The target was the bacterial excinuclease ABC subunit C: MATSEHFFYVLECIDGSYYAGYTNDLERRLRVHNEGKGAKYTRGRLPVRYVYREMYETKREAMQAEYQFKTLNRSQKEQYIRKERTE

The starting nanobody, numbered sequentially along its chain, was: QVQLQESGGGLVQPGGSLRLSCAASGFTFSSFNMYWVRQAPEKGLEWVSTILSDGSTTYYKDSVKGRFTVSRDNAKNTLYLQMNSLKPEDAAQYYCATGDLSYGYELYRGQGTQVTVSS

Predicted structure:
Amino acid sequence: MATSEHFFYVLECIDGSYYAGYTNDLERRLRVHNEGKGAKYTRGRLPVRYVYREMYETKREAMQAEYQFKTLNRSQKEQYIRKERTE
Amino acid sequence: QVQLQESGGGLVQPGGSLRLSCAASGFTFSSFNMYWVRQAPEKGLEWVSTILSDGSTTYYKDSVKGRFTVSRDNAKNTLYLQMNSLKPEDAAQYYCATGDLSYGYELYRGQGTQVTVSS
């Protein structure tokens, strides 16, 4: 089951803004962003760090989560990020 | 406990130079990538430069390439930023920063040092 991973993630940029995305490899995606090879939005706002990640069974589900997150206002995004998943 | 203390800021004329230092303690300095970030009045923090933990690779914001050089001395737990050909737009509070960027960790930064460029 771990061979096909689908992550919705949120980065906090150095200026405090959030960037939401999808990846199948969290470590590589973080490296890509911080080497300035990611999205234009993050390239001017380095370093970026993960403040949220969630694994889904399918790419579609992860991208739906990303889409829903992008519809939230700042206060709602912060609440989403701080929503504890007791583990 | 992680501590970062910047120094070397000051007032310079356009075209002048400054060398910033960042003294680090409370963590294994040689194991962490280091960053310079800056904040101009009424603006958010802005990335300036990155140097990898062993000093092998450096990255720069486009507007400072060729003018700024980041370096580190892992034996002295010190990070440097040599700033040449300073411009008014470089005026800002400069911070060094570090941390594990993975989920669940925080970014640390010092109190900063002020760079002012007279016009």

Nothing here was measured: all structures and effects on binding are computed predictions.

The first candidate, G99V, produced a large predicted gain. Glycine at this CDR3 position had made no steady contact, whereas valine rested against target P47, probably supplying a compact nonpolar partner for the proline ring. The pose shifted too. Binder L101 gained target R31 while giving up P47, R49 and a backbone hydrogen bond with Y50, and binder Y105 settled against target L30 and Y50. This variant became the parent sequence, the basis for further mutations and comparisons.

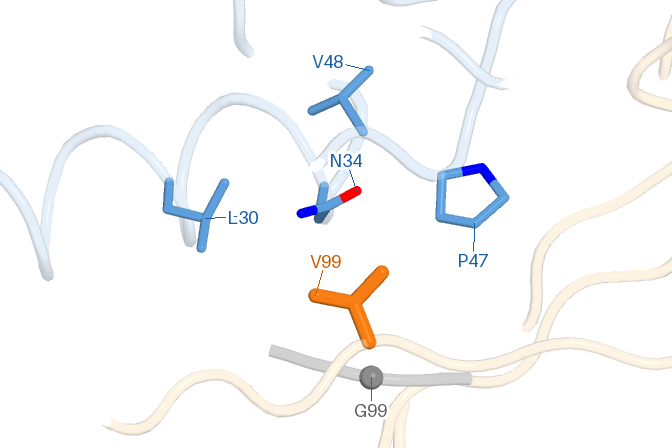
G99V is shown with the old binder laid onto the new pose, the old residue in gray, the new in orange, and target L30, N34, P47 and V48 in blue. Here and below, any dashes link polar atoms that lie close in one sampled model; a bond that most other predictions lack is treated as absent in the text.

L52E, in CDR2, ranked far worse than the parent sequence. The leucine had lain against target E35, and the mutant could not be placed reliably on the target. Setting one carboxylate beside another probably caused repulsion.

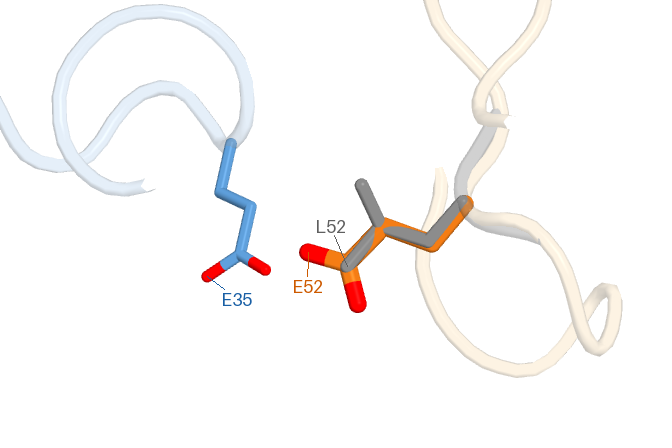
L52E is overlaid on the parent pose beside target E35.

The CDR1 mutation Y35R was predicted to diminish binding sharply. The tyrosine had done two jobs, hydrogen-bonding to the backbone of target N34 and nestling against N34, L46 and P47. With arginine, no dependable complex emerged. Arginine can donate hydrogen bonds, but its flexible, charged side chain is presumably a poor substitute for a ring beside leucine and proline.

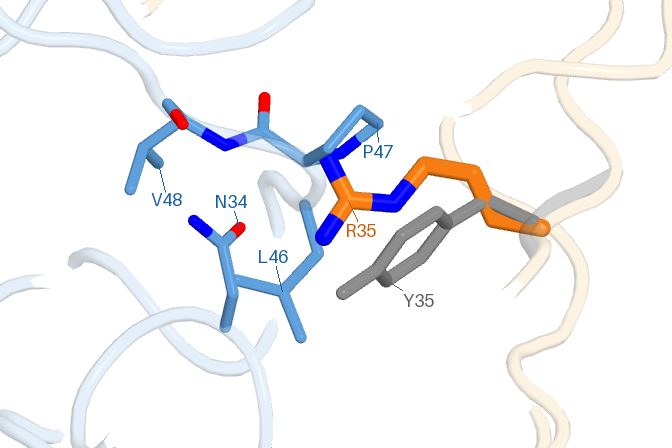
Y35R is overlaid on the parent pose with target N34, L46, P47 and V48.

T50Y, in CDR2, made a much poorer predicted binder. Threonine had only grazed target N34 and L46, while tyrosine pressed against E35 and L46. Meanwhile, binder Y59 lost its hydrogen bond to the backbone of target E35. The larger ring may have made its contacts at the price of crowding its neighbors.

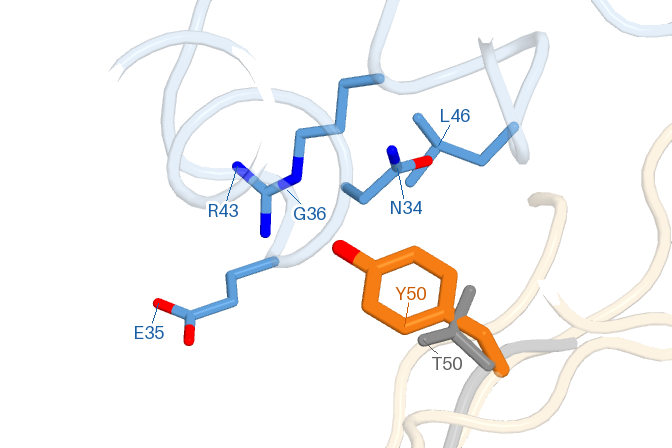
T50Y is shown among target N34, E35, G36, R43 and L46.

A97R, at the base of CDR3, brought a large predicted loss. Alanine had sat just within reach of target P47, and the arginine variant had no well-defined binding mode. A residue that contributes little contact can still matter by being small, and there was probably no room here for a long, charged side chain.

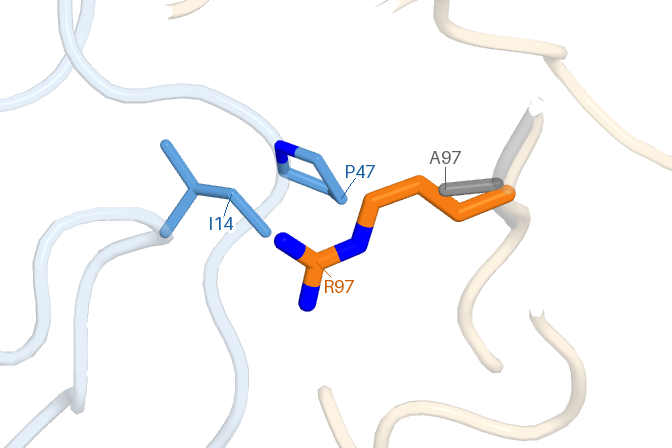
A97R is laid onto the parent pose near target I14 and P47.

With Y35V, the nanobody was expected to be a far weaker binder, and its position on the target became uncertain. Valine is nonpolar, but it lacks a hydroxyl for the backbone of target N34 and is probably too short to cover L46 and P47 as tyrosine had.

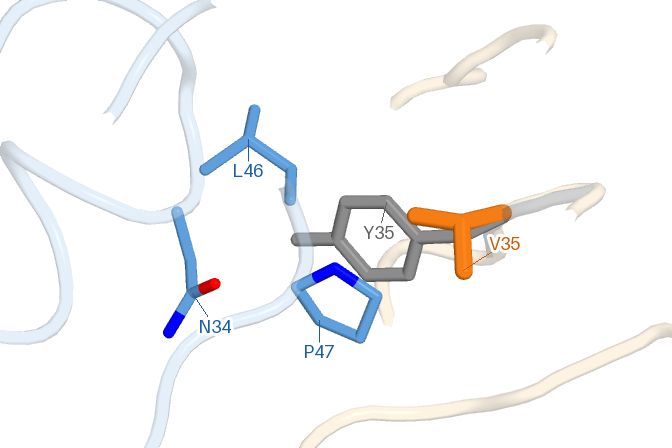
Y35V is laid onto the parent pose beside target N34, L46 and P47.

V99E ranked far worse. It exchanged the valine resting on target P47 for a glutamate, and no credible pose resulted. Burying a carboxylate strips away its water, and a proline ring offers no charge or hydrogen bond donor in return, which may explain the loss.

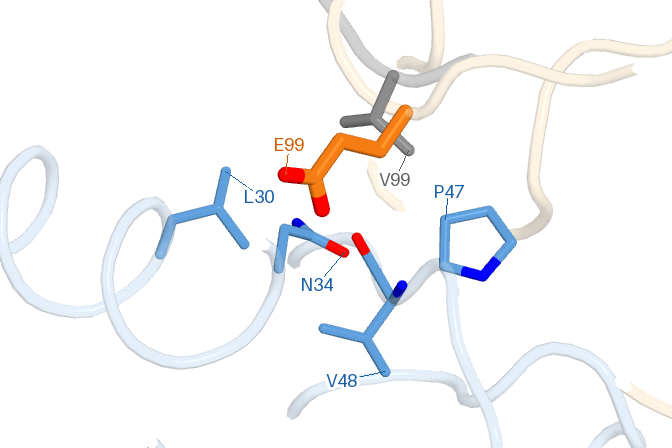
V99E is superimposed on the parent pose with target L30, N34, P47 and V48.

V99E+Y105A also gave a large predicted loss. Besides placing charge next to target P47, it removed the CDR3 ring that had leaned on target L30, Y50 and R53, and the complex could not be modelled with confidence. Since V99E alone had a similar outcome, this candidate revealed little about the alanine.

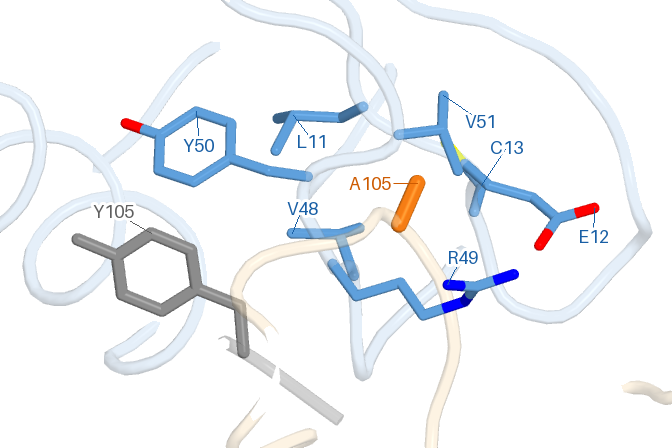
Y105A is overlaid on the parent pose near target residues including V48, R49, Y50 and V51.

V99F+Y105Q was a poorer predicted binder than the parent sequence. Phenylalanine met target L30 and R49 instead of P47, while glutamine kept the contact with target Y50 but not those with L30 and R53. A large ring may fit beside the proline less well than valine, although the effects of the two mutations could not be separated.

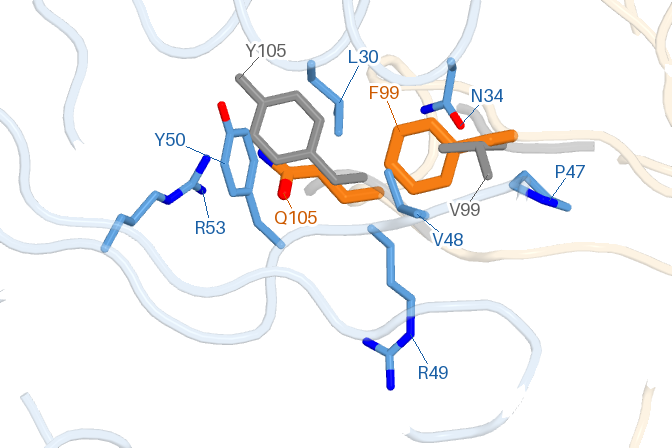
V99F+Y105Q is shown with target L30, P47, R49, Y50 and R53 among the residues drawn.

Y105I left predicted binding about the same. The tyrosine's contacts with target L30, Y50 and R53 gave way to a hydrogen bond from the isoleucine's backbone to target R49. Binder G104 also formed a backbone-to-backbone hydrogen bond with target Y50, and binder L107 reached target I14. These additions apparently offset the missing ring, but the mutation was not carried forward.

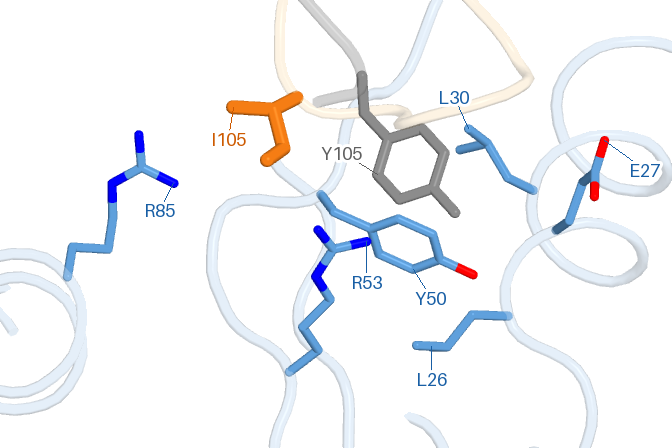
Y105I is shown near target L26, E27, L30, Y50, R53 and R85.

Y35D+Y105G was predicted to diminish binding greatly. Both tyrosines had contacted the target, and without them no trustworthy pose was found. Because the ring at binder position 105 had been replaceable, the likelier cause was the short, charged aspartate facing target L46 and P47, though this pair did not isolate it.

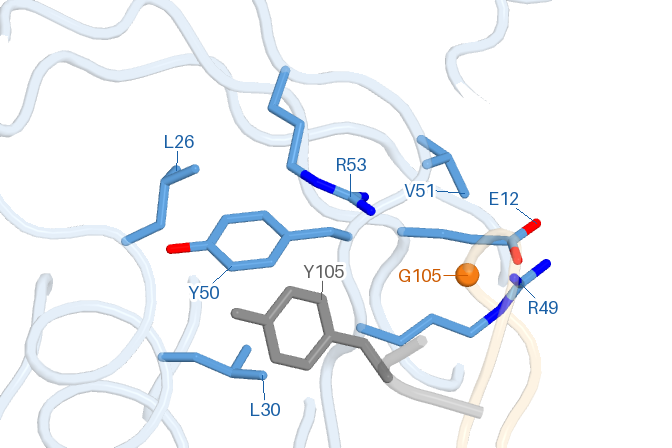
Y105G is laid onto the parent pose near target residues including L30, R49, Y50 and R53.

Y35G ranked far worse and left the binding mode unresolved. Glycine removed the side chain that had engaged target N34, L46 and P47 without introducing charge or bulk. This suggests that the tyrosine's own interactions mattered, beyond any harm done by its other replacements.

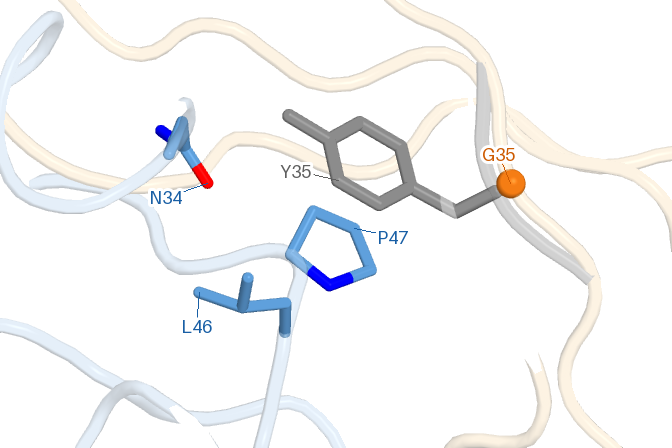
Y35G is superimposed on the parent pose beside target N34, L46 and P47.

The CDR3 mutation L107E was expected to make a much weaker binder. Leucine had joined binder Y35 and V99 around target P47, and the glutamate variant could not be positioned with any certainty. As at binder position 99, charge seemed poorly suited to the surroundings of this proline.

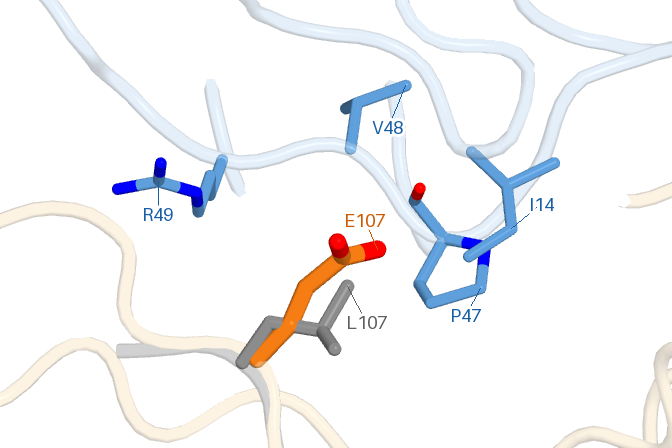
L107E is overlaid on the parent pose with target I14, P47, V48 and R49.

A large predicted loss followed Y35K+Y103W, for which no reliable complex was obtained. Lysine replaced the ring serving target N34, L46 and P47, while tryptophan replaced a CDR3 tyrosine that only brushed target R53 and E87. Earlier results at binder position 35 made lysine a plausible cause, leaving the tryptophan's effect unknown.

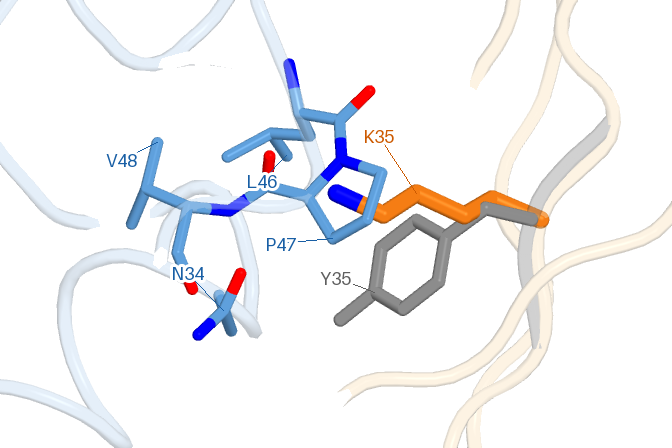
Y35K is laid onto the parent pose with target N34, L46, P47 and V48.

Y59L, in CDR2, was a far poorer predicted binder. Tyrosine had hydrogen-bonded to the backbone of target E35, whereas leucine lay against G44 and R45 in a different pose. A purely nonpolar side chain cannot make that bond, which may have helped to orient the nanobody.

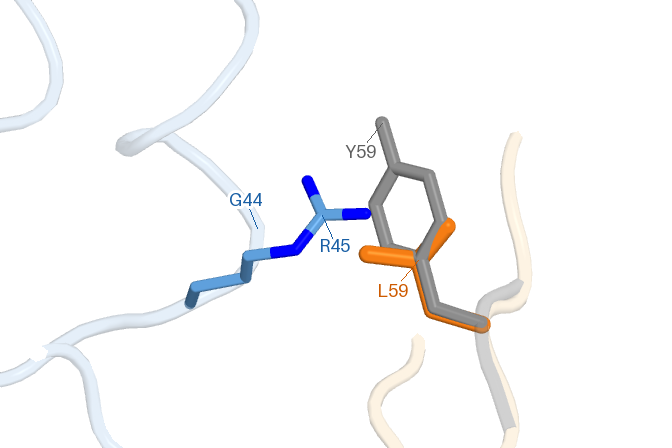
Y59L is shown beside target G44 and R45, with the old binder laid onto the new pose.

Y103K ranked far worse. The tyrosine had only skimmed target R53 and E87, and lysine found no steady partner, yet the pose shifted. Binder Y35 lost its hydrogen bond to target N34. Target I14 passed from binder framework residues V37 and L45 to binder Y35 and W47, with W47 also meeting target D15. The faint contacts at position 103 did not explain so broad a rearrangement.

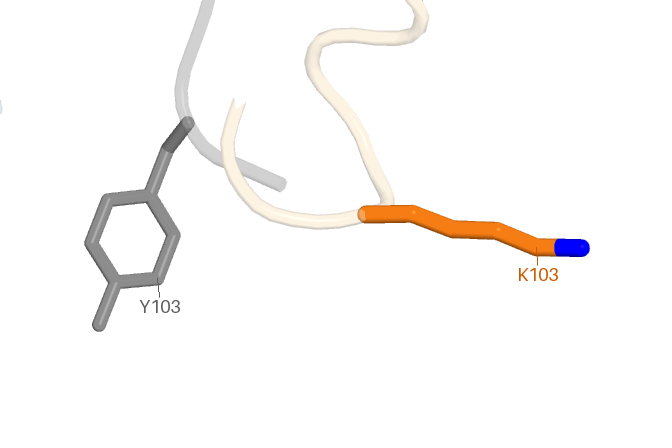
Y103K is shown with the old binder laid onto the new pose and no target residue near enough to draw.

Y59H was predicted to boost binding. In place of the tyrosine's hydrogen bond to the backbone of target E35, histidine made only a glancing contact with that residue, while binder L107 gained a contact with target R49. The local contacts did not account for the gain, although histidine, unlike leucine, preserves a polar aromatic ring. The parent sequence now carried G99V+Y59H.

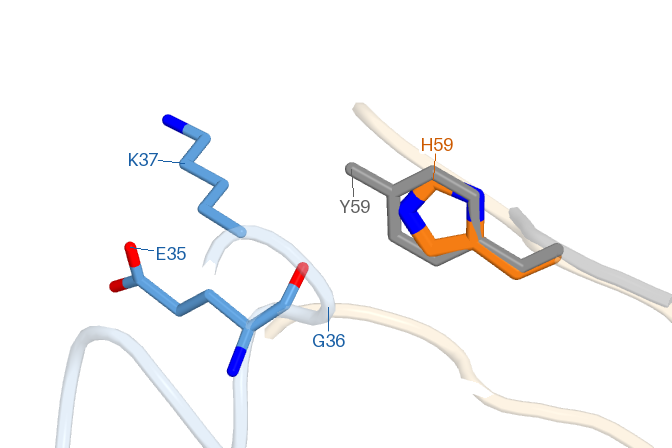
Y59H is shown beside target E35, G36 and K37.

L101F, in CDR3, ranked worse than this new parent sequence. Phenylalanine touched target L30 and R31 just as leucine had, but binder L107 lost its contact with target R49. The bulkier, stiffer side chain may have nudged the loop without finding any new partner, and leucine was retained.

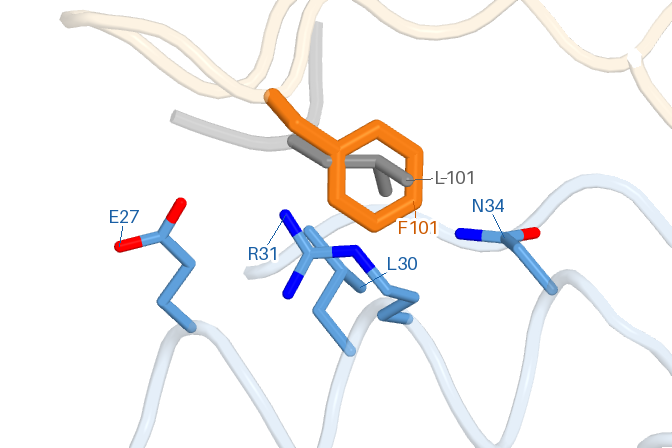
L101F is shown with target E27, L30, R31 and N34.

N33Y+Y105G yielded a predicted gain. In CDR1, asparagine had scarcely reached target N34 and E35, whereas tyrosine lay along R31, N34 and E35 and hydrogen-bonded to E35. An aromatic ring can cover the carbon portions of such polar side chains while its hydroxyl finds a polar partner. Glycine at binder position 105 gave up the ring's contacts and only flanked target L30 and R49, but neighboring G104 formed a backbone hydrogen bond with target Y50, as it had with Y105I. Binder V99 also gained packing against target N34 as binder Y35 lost it. Either mutation or both could have supplied the gain, and both were kept.

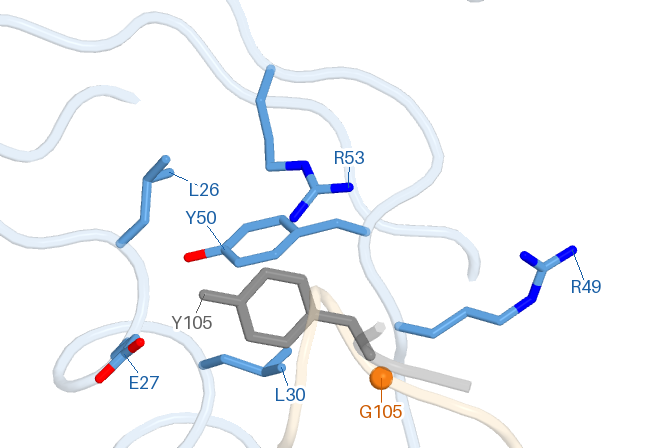
Y105G is shown near target L26, E27, L30, R49, Y50 and R53.

The best design overall, N33Y+Y59H+G99V+Y105G, ranked far better than the start and had a confidently predicted interface: QVQLQESGGGLVQPGGSLRLSCAASGFTFSSFYMYWVRQAPEKGLEWVSTILSDGSTTHYKDSVKGRFTVSRDNAKNTLYLQMNSLKPEDAAQYYCATVDLSYGGELYRGQGTQVTVSS

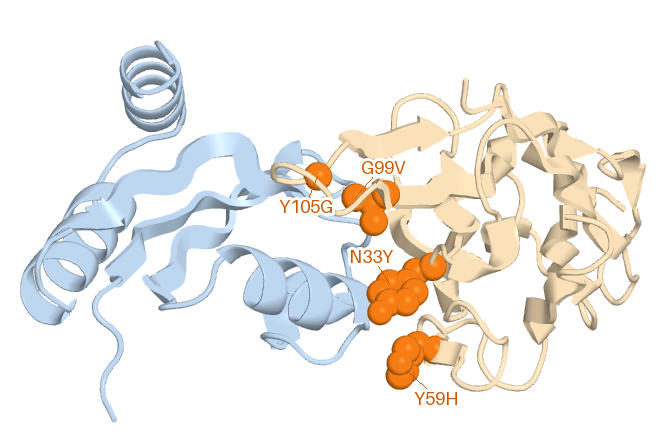
The whole final complex is shown with the target in pale blue, the binder in pale orange and the side chains that differ from the start as orange spheres.

Taken together, the predictions favored an uncharged enclosure for target P47, built from binder Y35, a compact valine at 99 and leucine at 107. Y35 also hydrogen-bonded to the backbone of target N34, and every candidate that replaced it ranked far worse. The nanobody's framework extended this largely nonpolar surface, with V37 and L45 against target I14 and W47 along target G44, R45 and L46.

Along the target's helical stretch from L30 to E35, the favored binder had leucines at 52 and 101 and polar rings at 33 and 59. In the final model both rings hydrogen-bonded to target E35, H59 to its backbone. Target Y50 could be held through the backbone of binder G104, with no need for a large side chain at 105.

The predictions disfavored charged residues at binder positions 35, 97, 99 and 107 around the target's proline, glutamate at 52 opposite target E35, and lysine at 103. They also argued against leucine at 59 and against the larger aromatic side chains tried at 50 and 101.